What does this face of pseudoazurin ask of a nanobody? A mutation-by-mutation walk through one design run

The nanobody covers a patch of pseudoazurin, a small copper protein that carries electrons in bacteria. The patch is mostly helical, with a loop at its edge. It has a greasy aromatic center, a polar and positively charged side, and a methionine-bearing edge, so one binder surface has to satisfy quite different chemistries at once. All structures and outcomes here were computed, not measured: the effect of each mutation was inferred from how favorably a structure prediction model judged the resulting interface. Whether any of these designs really binds is unknown.

Target, pseudoazurin: MVFSPMVVHINPGDSVHFVATDKGHGIAQIDGMLPKGATPIAGADNVDHTIKFTKQGVYGYQCIAHYGMGMVGLIVVGKPVNEAEAKQAMNSAPFFAKNRLEKAFAQLNK

Starting nanobody: QVQLQESGGGLVQAGGSLRLSCAASGTISSFSARGWYRQAPGKERELVAGINSGGITHYADSVKSRFTISRDNAKNTVYLQMNSLKPEDTAVYYCAAVLEDDPDTLYWGQGTQVTVSS

Backbone model:
């Protein structure tokens, strides 16, 4: 029960294709982990999604059913302009989700 | 690869105690976090307790003060001491772990049954 890869870097205007590998999984925006003016990530259960990203920054997203088990991911579009705000938002995340997000944000600073 | 193996489950009367163990084996540099989840029939798997690399613990509200997570890093083992057990604690208990050098992978054990009779 993981997103693979957990951290994805793309350019503004690129798309990410989310493949539904198991039934009962939807995707949703993690509150506060998106650039201002960006459209929140959303995707229904049991279907593949392709989402285009135009606003620069870090987008944190979750599996709706498995957020409490740490099923999270980051999409970095261009420069991570909202990194500080996104880091603040992860303080409310469930234990394993927060742990994995901390490691993901550490990768961005290298 | 990392393998997690739970032990210590079983049948116990309400008010009793059990201690679960989770031994890790394989290629292990260090753990970023370890924890215990449980899943009762017809319910979603839920976090029971967690411990991170710095020793900071977290507990679900339903088990707080009754359950204690601890670790023995020399043995790559994490424990769940369960006191004052209630019938609603009946579930399969799963160990979970994340490695420092592989944060993309969440490892799971096979599960151990805990049954609390009234």
């Amino acid at each position: 029960m993981v997103f693979s890869p957990m951290v994805v870097h793309i350019n503004p205007g690129d798309s990410v294709h989310f493949v539904a590998t198991d039934k009962g999984h939807g995707i949703a925006q993690i509150d506060g982990m998106l650039p201002k003016g960006a459209t929140p990530i959303a995707g229904a259960d049991n279907v593949d999604h392709t989402i285009k990203f135009t606003k620069q920054g870090v987008y944190g997203y979750q599996c709706i059913a498995h957020y409490g088990m740490g099923m999270v991911g980051l999409i970095v579009v261009g420069k991570p302009v909202n990194e500080a705000e996104a880091k603040q938002a992860m303080n409310s995340a469930p234990f394993f989700a927060k742990n994995r997000l901390e490691k993901a944000f550490a990768q961005l600073n290298k | 690869q990392v393998q997690l193996q739970e032990s210590g489950g079983g049948l116990v009367q309400a008010g009793g105690s059990l201690r679960l163990s989770c031994a890790a084996s394989g290629t292990i540099s260090s753990f970023s976090a370890r924890g215990w989840y449980r899943q009762a029939p017809g319910k979603e798997r839920e976090l029971v307790a967690g411990i991170n690399s710095g020793g900071i613990t977290h507990y679900a509200d339903s088990v707080k003060s009754r359950f204690t997570i601890s670790r023995d890093n020399a043995k790559n083992t994490v424990y769940l001491q369960m006191n004052s057990l209630k019938p609603e604690d009946t579930a399969v208990y799963y160990c979970a772990a994340v490695l420092e050098d592989d944060p993309d992978t969440l490892y799971w054990g096979q599960g151990t049954q805990v049954t609390v009779s009234s």

Residues are counted straight along each chain, so the nanobody numbers will not match the usual antibody schemes. On the target, the aromatic center is Phe95 and Phe96, the polar and basic side is Asn99, Arg100 and Lys103, and Gly68, Met69 and Met6 lie around them. In the starting model, the nanobody's Ala33, Leu47, Ala96, Val98 and Leu106 packed against Phe96, and Ala33, Leu47 and His58 also reached Phe95. Ser32 hydrogen-bonded to Asn99, Glu100 formed a salt bridge with Lys103, and Pro103 and Asp104 sat near Lys103, Arg100 and Met6. The framework residues Tyr37, Arg45 and Trp108 covered Met69. Each trial below was compared with the parent, meaning the best design up to that point.

Trial 1 was Ala96→Glu, in CDR3. The nanobody's Ala96 was a small side chain resting against the target's Phe96. The mutant came out behind in the prediction, so the parent was kept. The model could not place Glu96 with confidence, so no new contact can be read from it. A likely reason is that a charged side chain is a poor match for an aromatic one that alanine had covered without any charge.

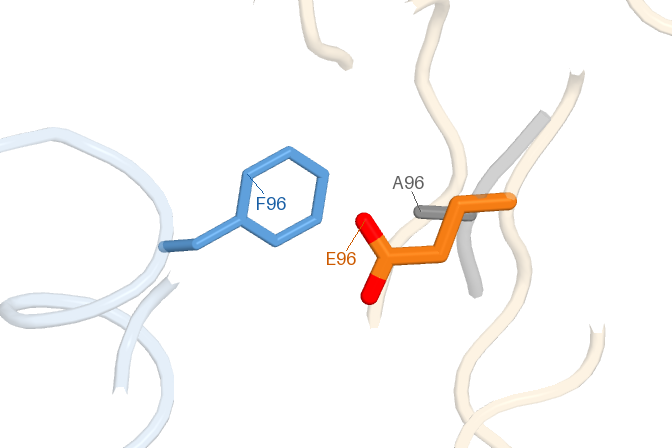
Close-up of Ala96→Glu beside the target's Phe96, with the old side chain in gray, the new one in orange and the target in blue. Dashes in these pictures mark polar contacts in a single prediction; the text follows the consensus of the predictions, so the two can differ.

Trial 2 was Gly50→Ile, in CDR2. Gly50 has no side chain and made only marginal contact with the target's Phe95. With isoleucine there, the design underperformed the parent in silico and was dropped. The position of Ile50 was too uncertain to list contacts. Isoleucine is greasy, as Phe95 is, so polarity is an unlikely culprit; the added bulk is the more probable one.

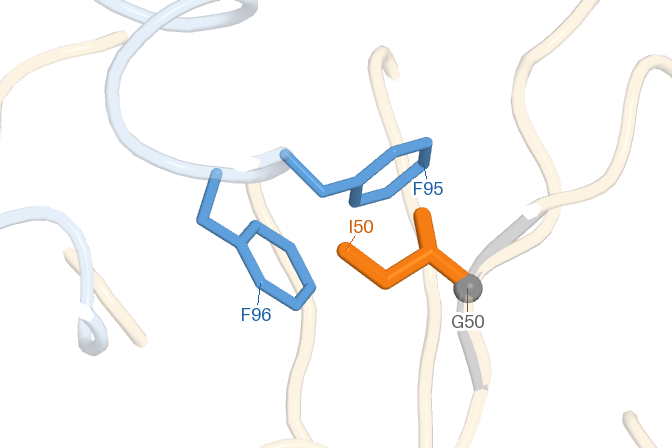
Close-up of Gly50→Ile near the target's Phe95 and Phe96, with the variant laid onto the earlier design's pose.

Trial 3 was Ile51→Phe, the next residue along in CDR2. Ile51 sat at the fringe of the interface, just grazing Phe95 of the target. This mutation was expected to hurt, and the parent stayed as it was. Phe51 was not modelled confidently. One might have hoped for an aromatic partner for Phe95, but the larger ring was probably harder to accommodate than isoleucine.

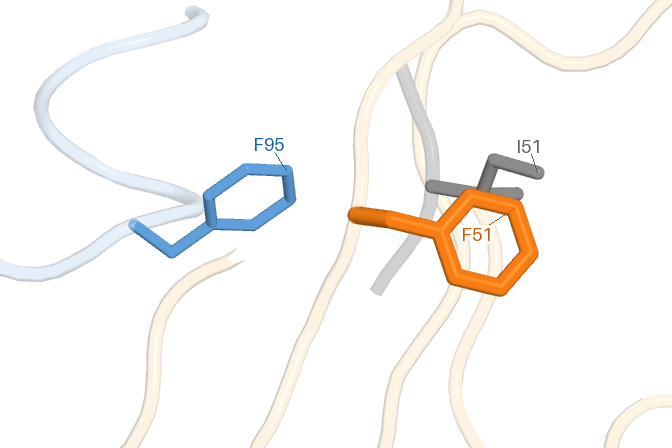
Close-up of Ile51→Phe near the target's Phe95.

Trial 4 combined two mutations, Ala33→Leu in CDR1 and Gly50→Ala in CDR2. Ala33 packed on the target's Phe95, Phe96 and Asn99, while Gly50 only skimmed Phe95. Together they made the modelled interface deteriorate, and neither was carried forward. Neither new side chain had a dependable position. Both mutations add bulk close to the two phenylalanines, which may be the problem, but the pair cannot say which one did the harm.

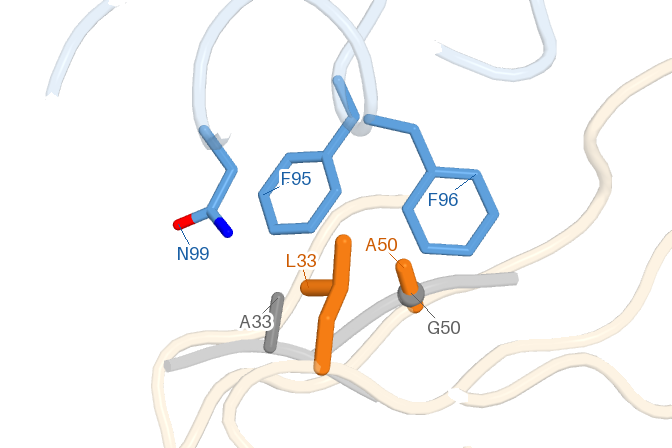
Close-up of Ala33→Leu and Gly50→Ala beside the target's Phe95, Phe96 and Asn99.

Trial 5 also changed two residues, this time both in CDR3: Pro103→Ile and Leu106→Ile. Pro103 packed on the target's Lys103 and made a backbone hydrogen bond to Arg100, and Leu106 packed on Phe96. The double mutant outperformed the parent in silico, and both isoleucines were carried forward. Ile103 kept the backbone hydrogen bond to Arg100 and packed on Met6, Lys103 and Ala104. Ile106 moved from Phe96 to Val2, Gly70 and Arg100. The nanobody's Asp104 lost its own backbone hydrogen bond to Arg100. The gain plausibly comes from broader nonpolar contact around the methionine-bearing edge, though the two mutations were never separated.

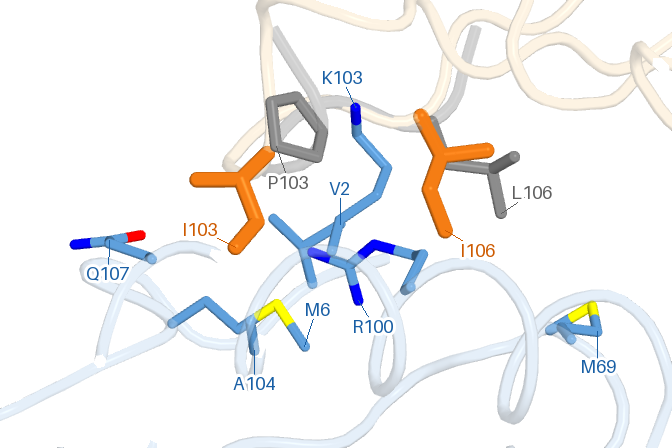
Close-up of Pro103→Ile and Leu106→Ile, with the target's Val2, Met6, Met69, Arg100, Lys103, Ala104 and Gln107.

Trial 6 was Gly35→Tyr, in CDR1. Gly35 lay close to the target's Phe96 but hardly made contact with it. The result was a large drop: the mutant came out far behind in the prediction, and the parent was unchanged. Tyr35 had no reliable placement. Going from no side chain to one of the largest suggests a simple lack of room.

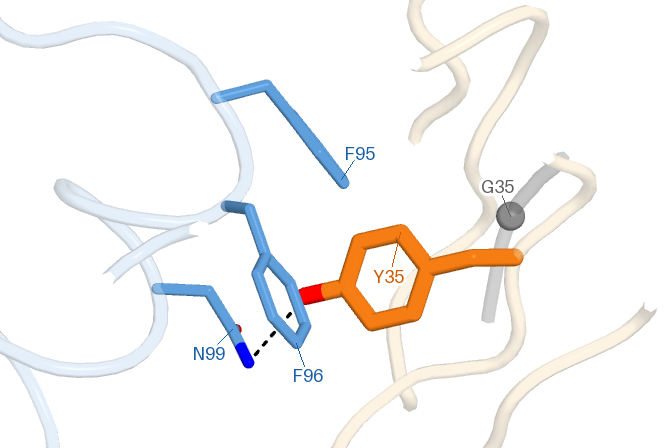
Close-up of Gly35→Tyr near the target's Phe95, Phe96 and Asn99.

Trial 7 was Ser32→Asn, in CDR1. In the parent, Ser32 hydrogen-bonded to the target's Asn99 through both its backbone and its side chain, and it packed on Lys103. The mutant came out ahead in the prediction, and Asn32 became part of the parent. Its side chain hydrogen-bonded to the backbone of Asn99 and packed against that residue. Elsewhere, the nanobody's Asn52 gained a hydrogen bond to Asn99 and Glu100 packed on Lys103, while Ala33 no longer packed on Phe95. The larger side chain probably covers Asn99 better than serine did.

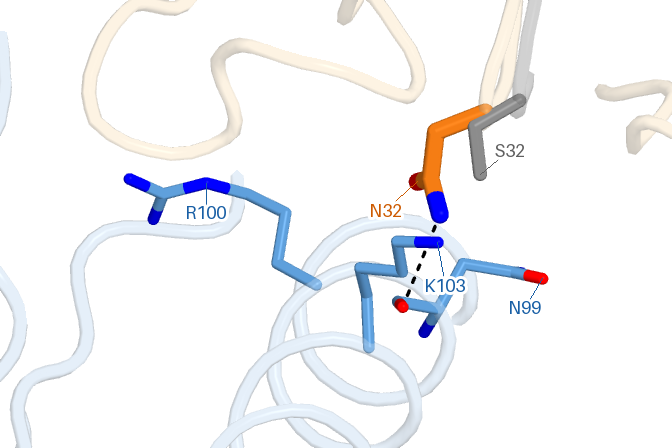
Close-up of Ser32→Asn beside the target's Asn99, Arg100 and Lys103.

Trial 8 was Glu100→Asp, in CDR3. Glu100 packed on the target's Lys103 and held it in a salt bridge. This swap left the prediction essentially where it was, and the parent kept its glutamate. Asp100 made the same packing contact and the same salt bridge, and the neighboring Asp104 picked up a contact with Pro5. Both side chains carry a negative charge opposite a positive one, which probably explains why the shorter acid did as well.

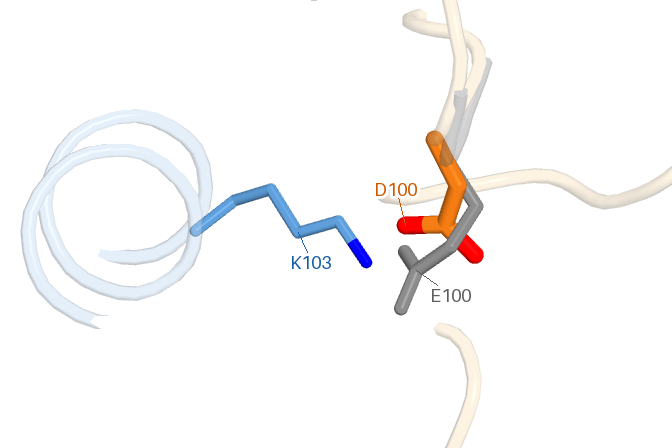
Close-up of Glu100→Asp facing the target's Lys103.

Trial 9 paired Asn52→Met, in CDR2, with Ile106→His, in CDR3. Asn52 packed on the target's Phe95 and Asn99 and hydrogen-bonded to Asn99; Ile106 packed on Val2, Gly70 and Arg100. The pair underperformed in silico by a wide margin, and both were discarded. Neither new residue could be located with confidence. Methionine cannot replace asparagine's side-chain hydrogen bonding, and histidine is more polar than isoleucine, so either change could be to blame.

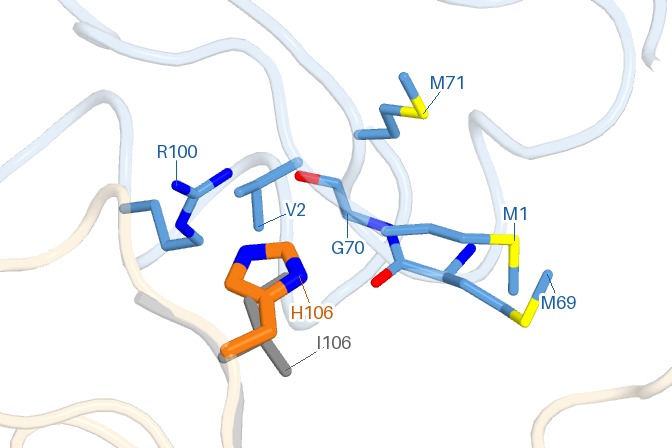
Close-up of Ile106→His near the target's Met1, Val2, Met69, Gly70, Met71 and Arg100, with the variant laid onto the earlier design's pose.

Trial 10 was His58→Lys, in CDR2. His58 packed on the target's Phe95. The modelled interface improved, and Lys58 was carried forward. The listed contact did not change at all: Lys58 packed on Phe95 just as the histidine had. The contacts therefore don't explain the gain.

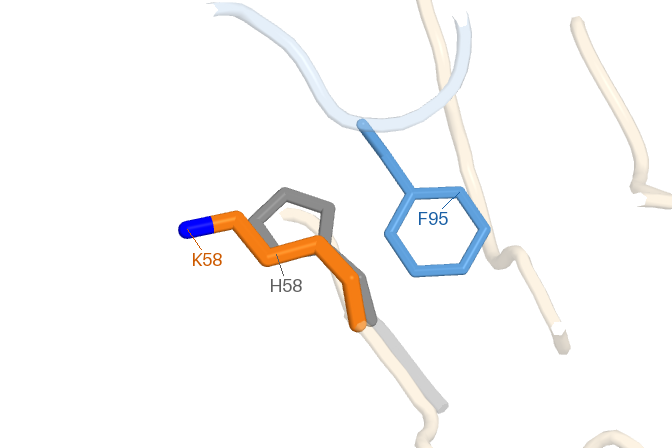
Close-up of His58→Lys against the target's Phe95.

Trial 11 was Asp104→Trp, in CDR3. In the parent, the Asp104 side chain hydrogen-bonded to the backbone of the target's Met6. Tryptophan was expected to hurt badly, and the parent stayed put. Trp104 did find partners, packing on Met6 and Val7 and making a backbone hydrogen bond to Arg100. What vanished was the side-chain hydrogen bond to Met6, and the larger contact area apparently did not make up for it.

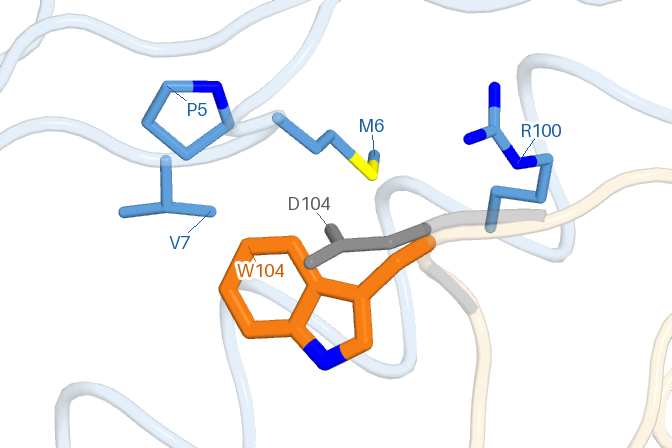
Close-up of Asp104→Trp beside the target's Pro5, Met6, Val7 and Arg100.

Trial 12 was Arg34→Met, in CDR1. Arg34 came only marginally within reach of the target's Phe95 and Phe96. The mutant came out behind in the prediction, and the arginine was retained. Met34 had the same marginal contacts, but the nanobody's Asn32 lost its hydrogen bond to the backbone of Asn99. That loss beside the mutated residue may account for the result, though Met34's own contacts do not.

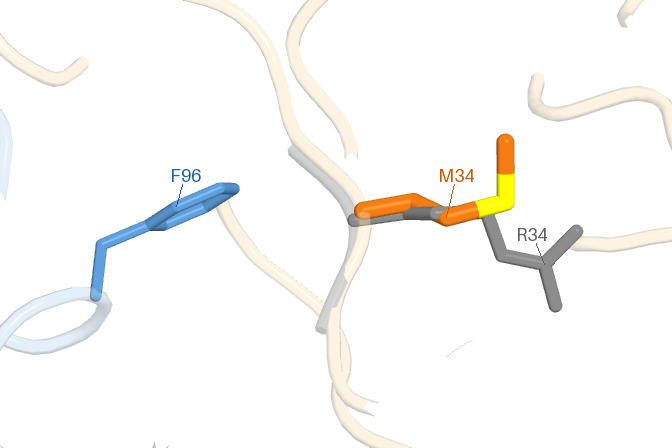
Close-up of Arg34→Met near the target's Phe96.

Trial 13 combined Gly50→Tyr and Ile56→Val, both in CDR2. Both original residues sat at the margin of the contact with the target's Phe95. The double mutant underperformed in silico by a large margin, so neither change was kept. The model gave no trustworthy position for either side chain. Tyr50 is the drastic change in size and Val56 a mild one, which makes the tyrosine the likelier offender, but the pair does not prove it.

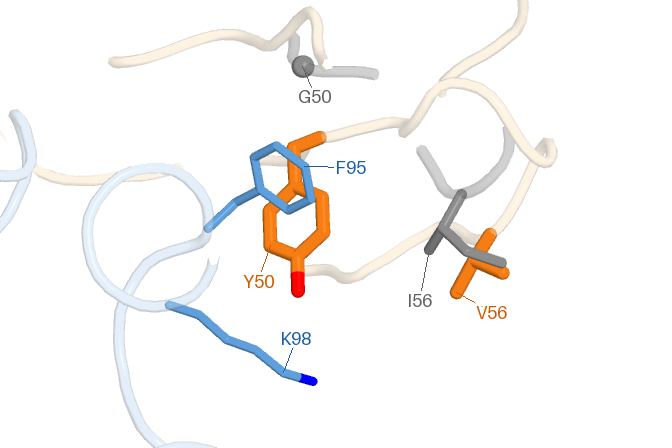
Close-up of Gly50→Tyr and Ile56→Val near the target's Phe95 and Lys98.

Trial 14 was Ala97→Leu, in CDR3. Ala97 sat next to the target's Phe96 with very little contact. The modelled interface deteriorated sharply, and the alanine remained. Leu97 could not be positioned reliably. Leucine is as nonpolar as the site would seem to allow, so its extra size is the more likely fault.

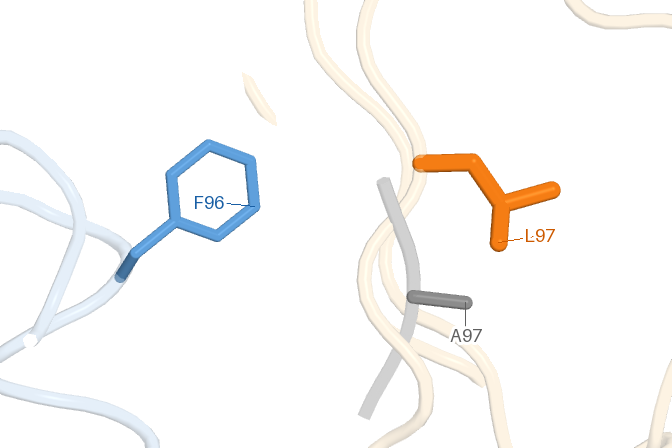
Close-up of Ala97→Leu near the target's Phe96.

Trial 15 was Asn32→Ile, back in CDR1. Asn32 packed on the target's Asn99 and hydrogen-bonded to its backbone. The prediction scarcely moved in either direction, and the parent kept its asparagine. Ile32 gave up the hydrogen bond but packed on both Asn99 and Lys103. The added packing may have offset the lost hydrogen bond, which suggests that coverage matters here as well as polarity.

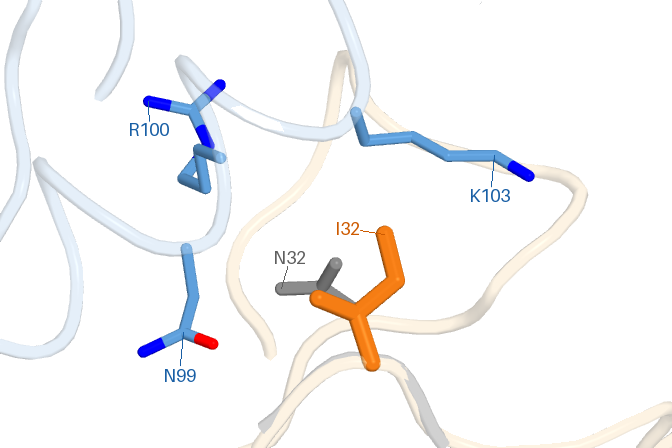
Close-up of Asn32→Ile beside the target's Asn99, Arg100 and Lys103.

Trial 16 was Asn32→Ser, at the same position and with the same starting contacts to Asn99. Serine came out behind in the prediction, and Asn32 stayed. Ser32 hydrogen-bonded to Asn99 through both backbone and side chain, yet the nanobody's Asn52 lost its packing on Phe95 and Asn99 and its hydrogen bond to Asn99. Since isoleucine held level without a hydrogen bond, serine's small size is the likelier weakness.

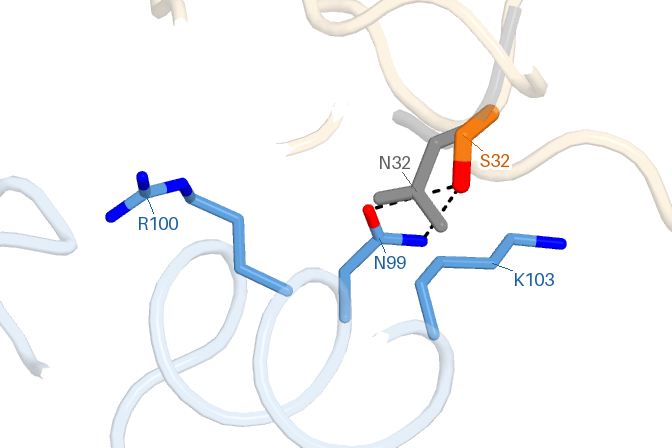
Close-up of Asn32→Ser beside the target's Asn99, Arg100 and Lys103.

Trial 17 was Gly50→Leu, in CDR2, where the glycine only just met the target's Phe95. The mutant was expected to hurt, and by a lot, so the glycine was kept. Leu50 had no dependable pose. As with the other substitutions here, added bulk is the simplest explanation.

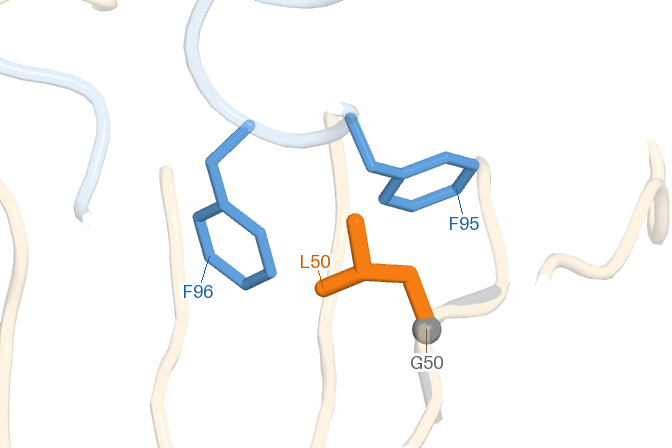
Close-up of Gly50→Leu near the target's Phe95 and Phe96, with the variant laid onto the earlier design's pose.

Trial 18 joined Arg34→Ile, in CDR1, with Val98→Glu, in CDR3. Arg34 was at the edge of Phe95 and Phe96, while Val98 packed on the target's Phe96 and Arg100. The pair came out far behind in the prediction, and the parent stood. Ile34 kept the same slight contacts, and Glu98 still packed on Arg100 but no longer on Phe96. Ala33 and Leu47 gained packing on Phe95 and Glu100 gained a backbone hydrogen bond to Lys103, while Asn32 and Asn52 lost their packing on Asn99 and Glu100 its packing on Lys103. Putting a charge where valine had met Phe96 is a plausible cause, but Arg34→Ile may have contributed.

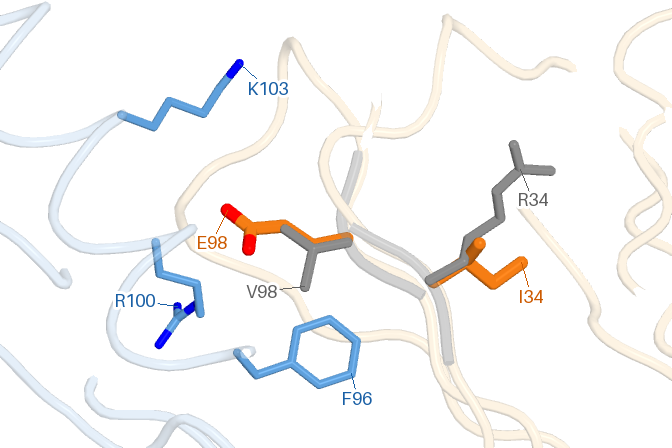
Close-up of Val98→Glu and Arg34→Ile near the target's Phe96, Arg100 and Lys103.

The best design overall was therefore the parent that stood after trial 10. It carries Ser32→Asn, His58→Lys, Pro103→Ile and Leu106→Ile, and its modelled interface is confident and far ahead of the starting design's in the prediction.

Final nanobody: QVQLQESGGGLVQAGGSLRLSCAASGTISSFNARGWYRQAPGKERELVAGINSGGITKYADSVKSRFTISRDNAKNTVYLQMNSLKPEDTAVYYCAAVLEDDIDTIYWGQGTQVTVSS

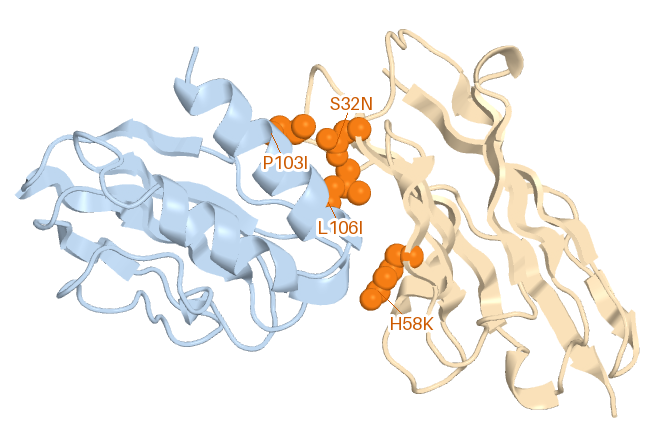
The whole final complex, with the target in pale blue, the nanobody in pale orange and the side chains that differ from the start shown as orange spheres.

So what do the predictions favor against this surface? Around the target's Phe95 and Phe96, they favor small, uncharged residues on the nanobody. Ala96 did better than glutamate, Ala97 better than leucine and Gly35 better than tyrosine. Gly50 is the best supported of these: isoleucine and leucine each fell behind alone, and alanine and tyrosine did so in pairs. Ile51 was preferred to phenylalanine. Keeping Ala33 and Val98 looks sensible too, but both were tested only alongside a second mutation.

Facing Asn99, position 32 favors a side chain larger than serine. Asparagine and isoleucine were level, so a hydrogen bond is not strictly required there. Asn52 contacts Asn99 as well and is worth keeping, with the caution that its only replacement was tested in a pair. Position 34 favored arginine over methionine, even though its direct contacts are slight.

Opposite Lys103, an acid at position 100 suits the positive charge, and glutamate and aspartate served equally well. Asp104 is favored for its hydrogen bond to the backbone of Met6, and the bulky tryptophan was a poor trade. Isoleucines at 103 and 106 were favored as a pair over proline and leucine, covering Met6, Ala104, Val2 and Gly70 along with parts of Arg100 and Lys103; how much each contributes is unknown. Lysine beat histidine at position 58, for reasons the contacts do not show.

Tyr37, Arg45 and Trp108 cover Met69 in the final model, but none was varied, so their importance is untested. The things to avoid are extra bulk at the tight glycine and alanine positions, a charge placed against Phe96, and the assumption that a larger contact area will make up for a lost hydrogen bond.